Changing an antibody Fv against a fungal reductase

The starting design was an antibody Fv with no settled position on its target, as the model could not place it with confidence. The target was 3-oxoacyl-[acyl-carrier-protein] reductase from Moniliophthora roreri, possibly just one domain of it. All structures and changes in binding described here came from a prediction model, and none was measured at the bench.

Target: MSESGIALVTGAGQGIGRAIAIQLARDGFDVALNDIPLNSDKLNAVCEEVKSIGRKSAMFLGDVSAEEDVKAMVEGVVKEWGELNVMVANAGIAKYAPITESTPPTLPLFYLPRR

Starting design: VH: EVQLVESGGGLVQPGGSLRLSCATSGYSFSRQTIHWVRQAPGKGLEWVASIDVGKGTTNYNQRFKGRFTISLDKSKRTAYLQMNSLRAEDTAVYYCASDSFFVFTYWGQGTLVTVSS VL: DIQMTQSPSSLSASVGDRVTITCRASQSLSNSYGNAVHWYQQKPGKAPKVLISYVHALASGVPSRFSGSGSGTDFTLTISSLQPEDFATYYCQHSYDGVSTFGQGTKVEIK

Backbone model:
Amino acid sequence: MSESGIALVTGAGQGIGRAIAIQLARDGFDVALNDIPLNSDKLNAVCEEVKSIGRKSAMFLGDVSAEEDVKAMVEGVVKEWGELNVMVANAGIAKYAPITESTPPTLPLFYLPRR
Amino acid sequence: EVQLVESGGGLVQPGGSLRLSCATSGYSFSRQTIHWVRQAPGKGLEWVASIDVGKGTTNYNQRFKGRFTISLDKSKRTAYLQMNSLRAEDTAVYYCASDSFFVFTYWGQGTLVTVSS
Amino acid sequence: DIQMTQSPSSLSASVGDRVTITCRASQSLSNSYGNAVHWYQQKPGKAPKVLISYVHALASGVPSRFSGSGSGTDFTLTISSLQPEDFATYYCQHSYDGVSTFGQGTKVEIK
Repeated sequence: MSESGIALVTGAGQGIGRAIAIQLARDGFDVALNDIPLNSDKLNAVCEEVKSIGRKSAMFLGDVSAEEDVKAMVEGVVKEWGELNVMVANAGIAKYAPITESTPPTLPLFYLPRR
Repeated sequence: EVQLVESGGGLVQPGGSLRLSCATSGYSFSRQTIHWVRQAPGKGLEWVASIDVGKGTTNYNQRFKGRFTISLDKSKRTAYLQMNSLRAEDTAVYYCASDSFFVFTYWGQGTLVTVSS
Repeated sequence: DIQMTQSPSSLSASVGDRVTITCRASQSLSNSYGNAVHWYQQKPGKAPKVLISYVHALASGVPSRFSGSGSGTDFTLTISSLQPEDFATYYCQHSYDGVSTFGQGTKVEIK
């Protein structure tokens, strides 16, 4: 049972993205994990680590380099998991207020520099 | 979402030719690679050829030694497989499939080619 | 050319059994796209559908009893508790830069 909701972290296979995914799991989120297919092994390791913390996790491979690609990824997660409450985009932080309505949704979105 | 529909299958005599069509619809056409995959009755999947929609780059299974040619009409969003010098062993269901990041996510329902006298 | 060799070619198992299908590549798949090894399920009269991409990732709607593992030359598909609807043929695939190779397939029959 998700205590805090469902989060999606892009670029989650290594670095800051991985660290955020693990912390979100410790904070009680079920965590959907995205990275490019090249990083699938690293992403799987993070997925197993989230599960070992006791949270649900799954891999959503793809390149989310543009806002349109990010929207498509979000829609995919919502289709599979039913909702999405927090999104961390490792390619940047956009400043949005949390939105409980879906139309047009503004999710909490965090973009991080690629370092 | 991508949809693919094959057409052009049928009965052809050995030595003959046939052109298959793979009509595509849906989003992101220009970022796809279209593949042909065949399956002889009771046998496994065999990759035939591919064309990258954006770049036009083609690749072929060497087993067909230039008898098959893949092509694309971007304005009709249709890929083609030209099959020449057909043999009985080419009898199969021919699928088209699209890939993004090398995964064949979307498949057509197949079109049957029968090579028989 | 990369060849993918699947085993077994067929198997018969009871509902609830753990089933493992293996796939071996003719050379190491440690290129830029590394583990571009995918698994497909095909039922009679239907087109194949993707089950698992990039060794580990379940496709949309695929039950969690399916899992994948492997690296280098050796890859596996596991069904943790076989169900009657899992009667099908399973194919592994390597797919890289517009070129693809399928394994020979494994037919799974339910007793």

Binder residues carry H: for the heavy chain or L: for the light, and target residues have no prefix. Numbering runs sequentially along each chain, not by an antibody scheme. Each mutant was made from, and compared with, the best design up to that point, called the working design.

The first mutant, with L:S32T and L:Y33L in CDR-L1, ranked worse. Neither it nor the start could be placed reliably, so contacts offered no explanation. The start remained the working design.

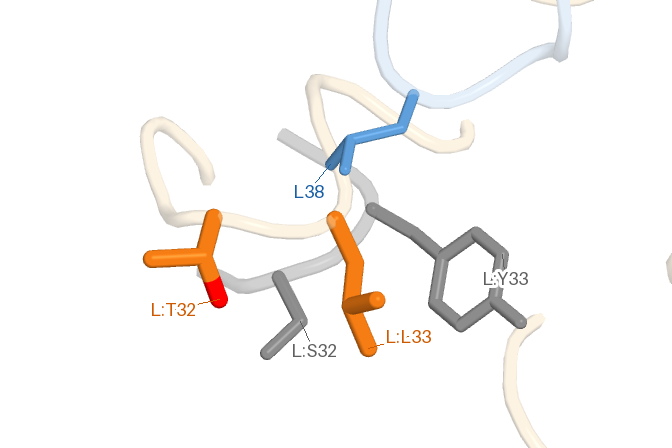
L:S32T and L:Y33L with target L38, showing old side chains in gray, new ones in orange and the target in blue. The close-ups each come from a single predicted structure, whose polar contacts are dashed; a bond that most other predictions lack is treated as absent in the text.

H:F104K, in CDR-H3, was predicted to strengthen binding. The Fv now took a defined position, with the lysine forming a salt bridge to E80 on a target helix. That charge pair, which phenylalanine could not make, probably helped anchor it. This became the working design.

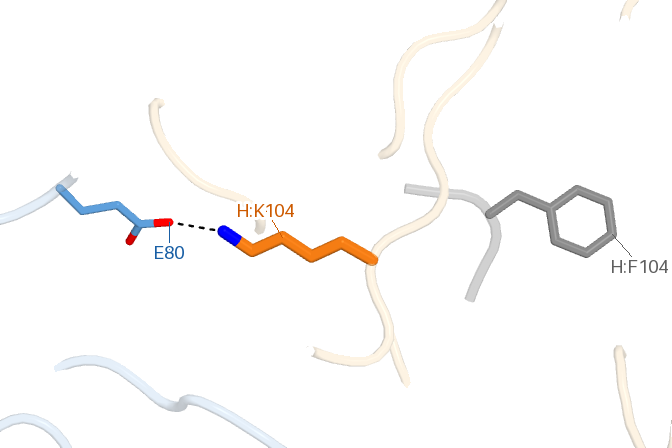
H:F104K with target E80, the old binder laid onto the new pose.

H:F101Y, in the same loop, ranked about the same. The phenylalanine had rested against D63, V64 and D69, whereas the tyrosine lay against D69 and A72 as the Fv shifted. One set of contacts apparently substituted for the other, and the change was not kept.

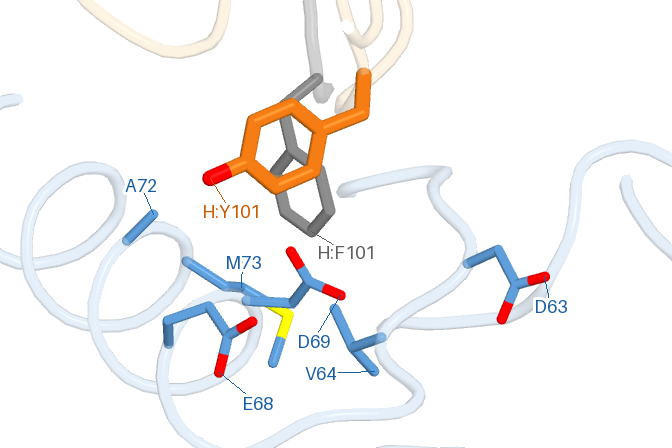
H:F101Y among target D63, V64, D69 and A72.

H:F101E also left predicted binding essentially unchanged. The glutamate gave up the ring's contacts and only grazed P37, suggesting that those contacts contributed little. Phenylalanine stayed.

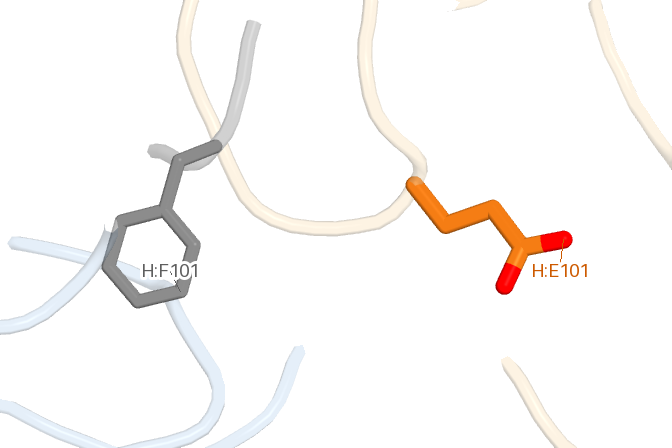
H:F101E, the old binder laid onto the new pose, with no target residue near enough to draw.

Combining H:F101W with L:A57W in CDR-L2 made the Fv far less likely to bind, by the model. The alanine had fitted against M59 and L61, and the mutant had no dependable placement. Tryptophan may have been too bulky at either site, but the pair could not be separated and both were dropped.

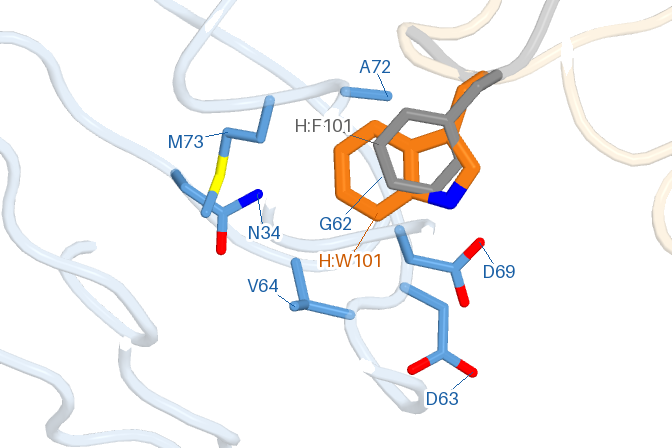
H:F101W near target D63, V64 and D69.

The calculation was indifferent to L:Y54H, in CDR-L2. Like tyrosine, histidine lay against P37 and L61 and kept a backbone hydrogen bond to S40, while L:N35 gained a hydrogen bond to the backbone of L38. A smaller flat ring seemed sufficient, but tyrosine was retained.

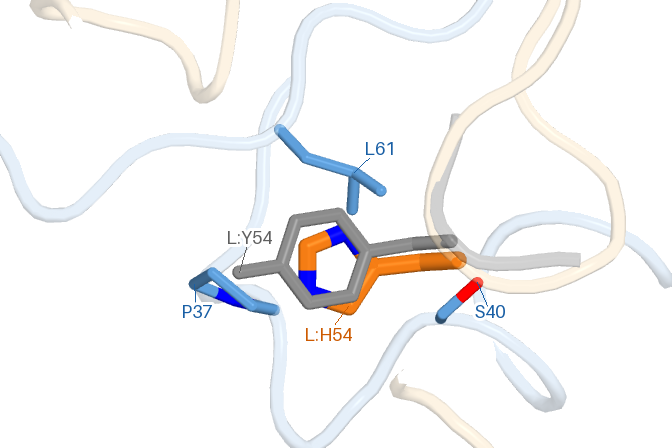
L:Y54H with target P37, S40 and L61.

L:Y54R was expected to reduce affinity greatly. The model could no longer settle on a position for the Fv. A long, charged side chain was probably a poor replacement for a ring against the nonpolar P37 and L61, and it was discarded.

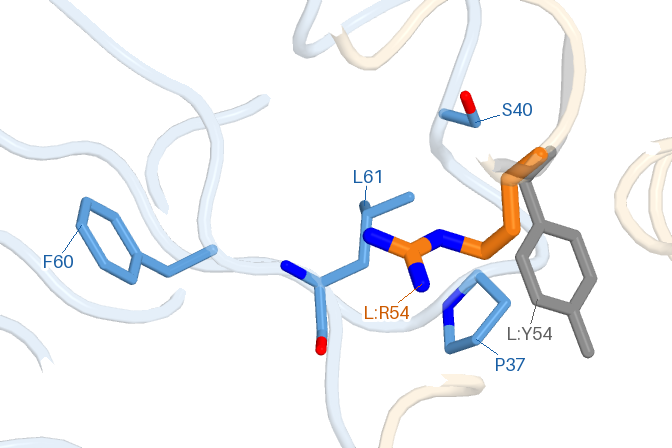
L:Y54R with target P37, S40 and L61, the mutant laid onto the earlier pose.

A mutant carrying H:R31F in CDR-H1, H:F101V and L:S60R in CDR-L2 ranked far worse. Its placement was uncertain, and it had given up the arginine that formed a salt bridge with D69. That loss was a plausible cause, since H:F101 had tolerated replacement and L:S60 only brushed E80, though nothing isolated it. None was kept.

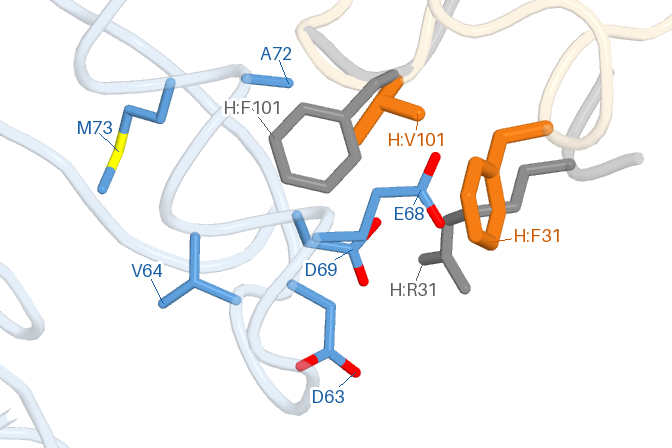
H:R31F and H:F101V near target D63, V64, E68 and D69.

Together, H:K104N, L:A57K and L:S60Y were disfavored by the calculation. L:K57 touched M59 and hydrogen-bonded to its backbone, L:Y60 lay against K79 and E80, and H:R31 gained a hydrogen bond to S65. However, the asparagine lost the salt bridge to E80, and L:H56 lost contact with M59. The losses apparently outweighed the gains, and the working design stood.

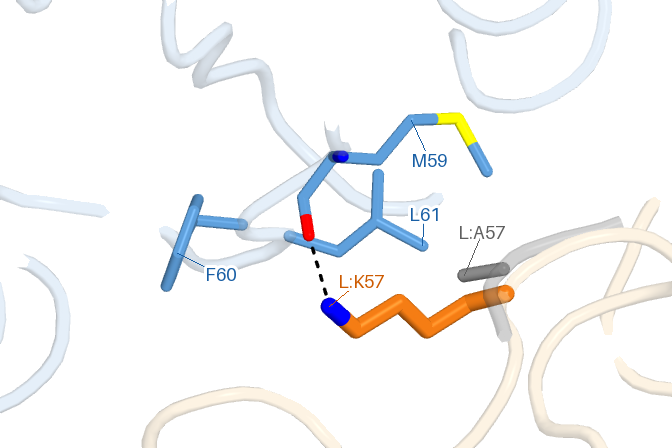
L:A57K beside target M59, F60 and L61.

H:R31G with L:Y54N was predicted to weaken binding sharply. The changes removed both the charge paired with D69 and the ring against P37 and L61, leaving no reliable pose. Either loss might have sufficed, and the mutant was set aside.

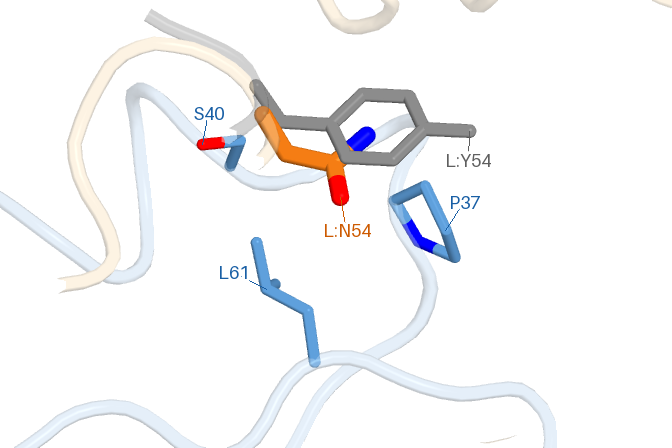
L:Y54N with target P37, S40 and L61.

With L:H56W and L:S60V, both in CDR-L2, the Fv was more likely to bind, by the model. Histidine had hydrogen-bonded to D41 and N44 and touched M59, whereas tryptophan lay against helical S40, D41 and N44 without those bonds. L:Y54 also lost its hydrogen bond to S40. The valine only skimmed F60, G76, K79 and E80, so the broad indole ring was the likelier, though unproven, source of the gain. Both changes entered the working design.

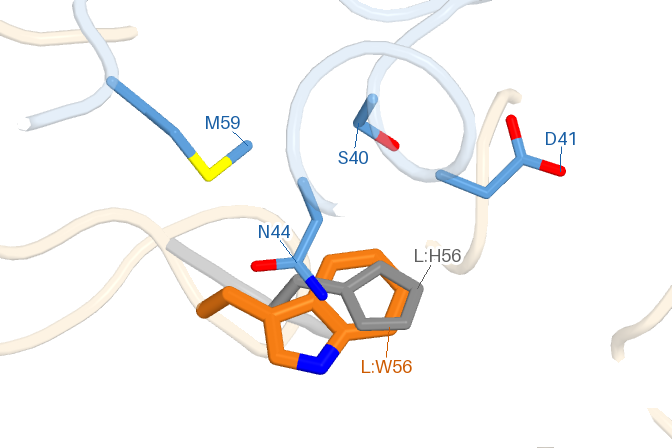
L:H56W with target S40, D41, N44 and M59.

The calculation strongly disfavored L:Y33R with L:W56L. L:Y33 had made no lasting contact, while the tryptophan had covered S40, D41 and N44. The mutant could not be placed with confidence, which fitted a need for that ring, although the new arginine may also have interfered. Neither was adopted.

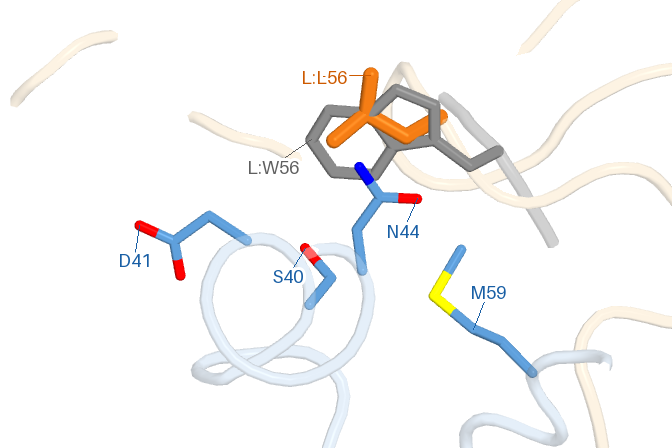
L:W56L with target S40, D41, N44 and M59.

H:S28K in CDR-H1, H:V103R in CDR-H3 and the reversion L:V60S were together expected to enhance affinity. H:K28 exchanged the serine's hydrogen bond to E68 for a salt bridge with D69. Where valine had made no stable contact, H:R103 lay along M59 and F60 and paired with E80, to which L:S60 now hydrogen-bonded. L:S32 came against L38, while H:K104 ended up near the like-charged K79. Better pairing with the acidic residues probably drove the gain, though no single change could be credited. All three were carried forward.

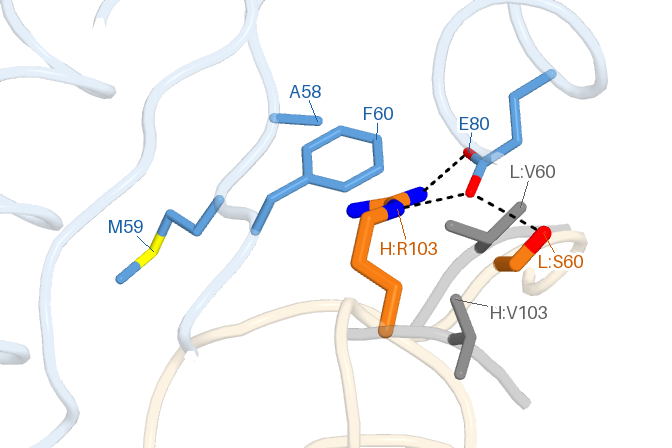
H:V103R and L:V60S with target M59, F60 and E80, the old binder laid onto the new pose.

The combination of H:Y27I, H:F102Y and L:S60N ranked much worse. In CDR-H1, H:Y27 had rested on E68 and A72 and hydrogen-bonded to the E68 backbone. In CDR-H3, H:F102 had nestled among F60, L61, G62, V64, D69, A72 and M73, with a backbone-to-backbone hydrogen bond to L61. The mutant had no trustworthy pose. An added hydroxyl may have suited that largely nonpolar pocket poorly, but losing the H:Y27 ring or altering the partner of E80 could also have mattered. The changes were dropped.

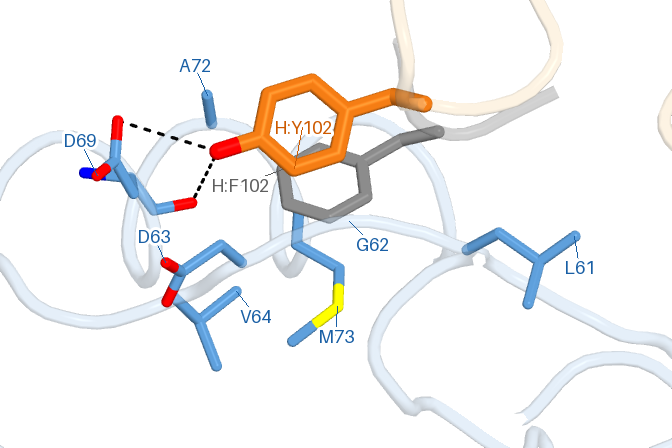
H:F102Y among target L61, G62, V64, A72 and M73.

Predicted binding weakened greatly with H:F102A and H:R103T. The Fv shifted, the alanine only grazed L61, and the threonine made slight contact with P37 and L61. H:K104 moved away from K79, but that relief apparently could not offset an emptied pocket and a lost salt bridge to E80. The working design was retained.

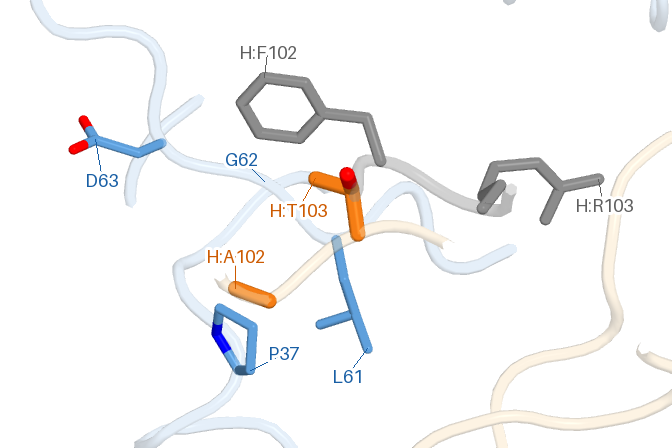
H:F102A and H:R103T with target P37, L61, G62 and D63, the old binder laid onto the new pose.

H:F101W paired with L:Y54L left the Fv much less likely to bind, by the model, and no convincing placement emerged. H:F101 had by then only brushed L61, D69 and A72, while L:Y54 still lay against P37 and L61. Losing that ring could explain the result, but so could the bulk of tryptophan, which was never tried alone. Neither change was kept.

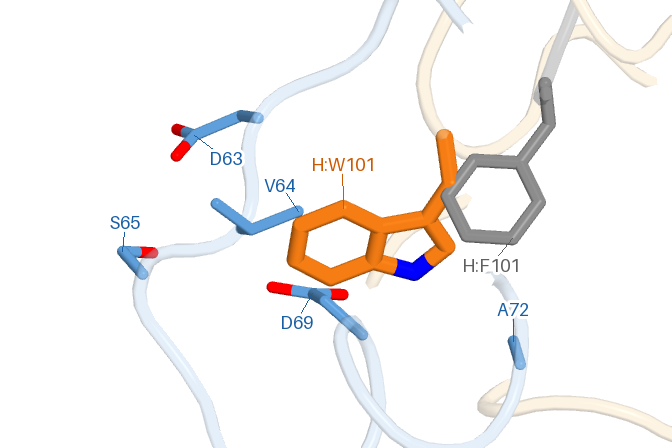
H:F101W near target D63, V64, D69 and A72, the mutant laid onto the earlier pose.

The best design overall therefore carried H:S28K, H:V103R, H:F104K and L:H56W. It ranked far better than the start, with a predicted interface of moderate confidence.

Final design: VH: EVQLVESGGGLVQPGGSLRLSCATSGYKFSRQTIHWVRQAPGKGLEWVASIDVGKGTTNYNQRFKGRFTISLDKSKRTAYLQMNSLRAEDTAVYYCASDSFFRKTYWGQGTLVTVSS VL: DIQMTQSPSSLSASVGDRVTITCRASQSLSNSYGNAVHWYQQKPGKAPKVLISYVWALASGVPSRFSGSGSGTDFTLTISSLQPEDFATYYCQHSYDGVSTFGQGTKVEIK

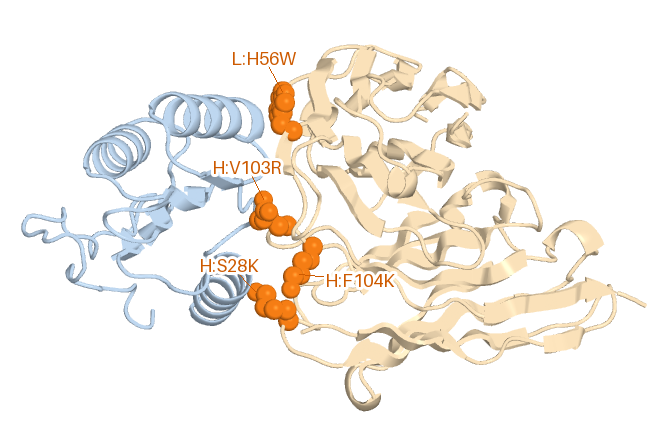
The whole final complex, with the target pale blue, the binder pale orange and side chains differing from the start as orange spheres.

The predictions favored a nonpolar center flanked by charge pairs. Phenylalanine at H:102 filled the pocket around L61, V64 and M73. Positive side chains at H:28 and H:31 met D69, and one in CDR-H3 met E80, first H:K104 and later H:R103, supported by a small hydrogen-bonding serine at L:60. Flat rings suited L:54 against P37 and L61, L:56 against the S40 to N44 helix, and H:27 against E68 and A72. H:101 was more forgiving, accepting tyrosine or glutamate.

The clearest thing to avoid was arginine at L:54. On evidence from combined changes only, the predictions also argued against removing the charges facing D69 and E80, altering H:F102, replacing the rings at H:27, L:54 or L:56 with nonaromatic side chains, and putting tryptophan at H:101 or larger residues at L:57.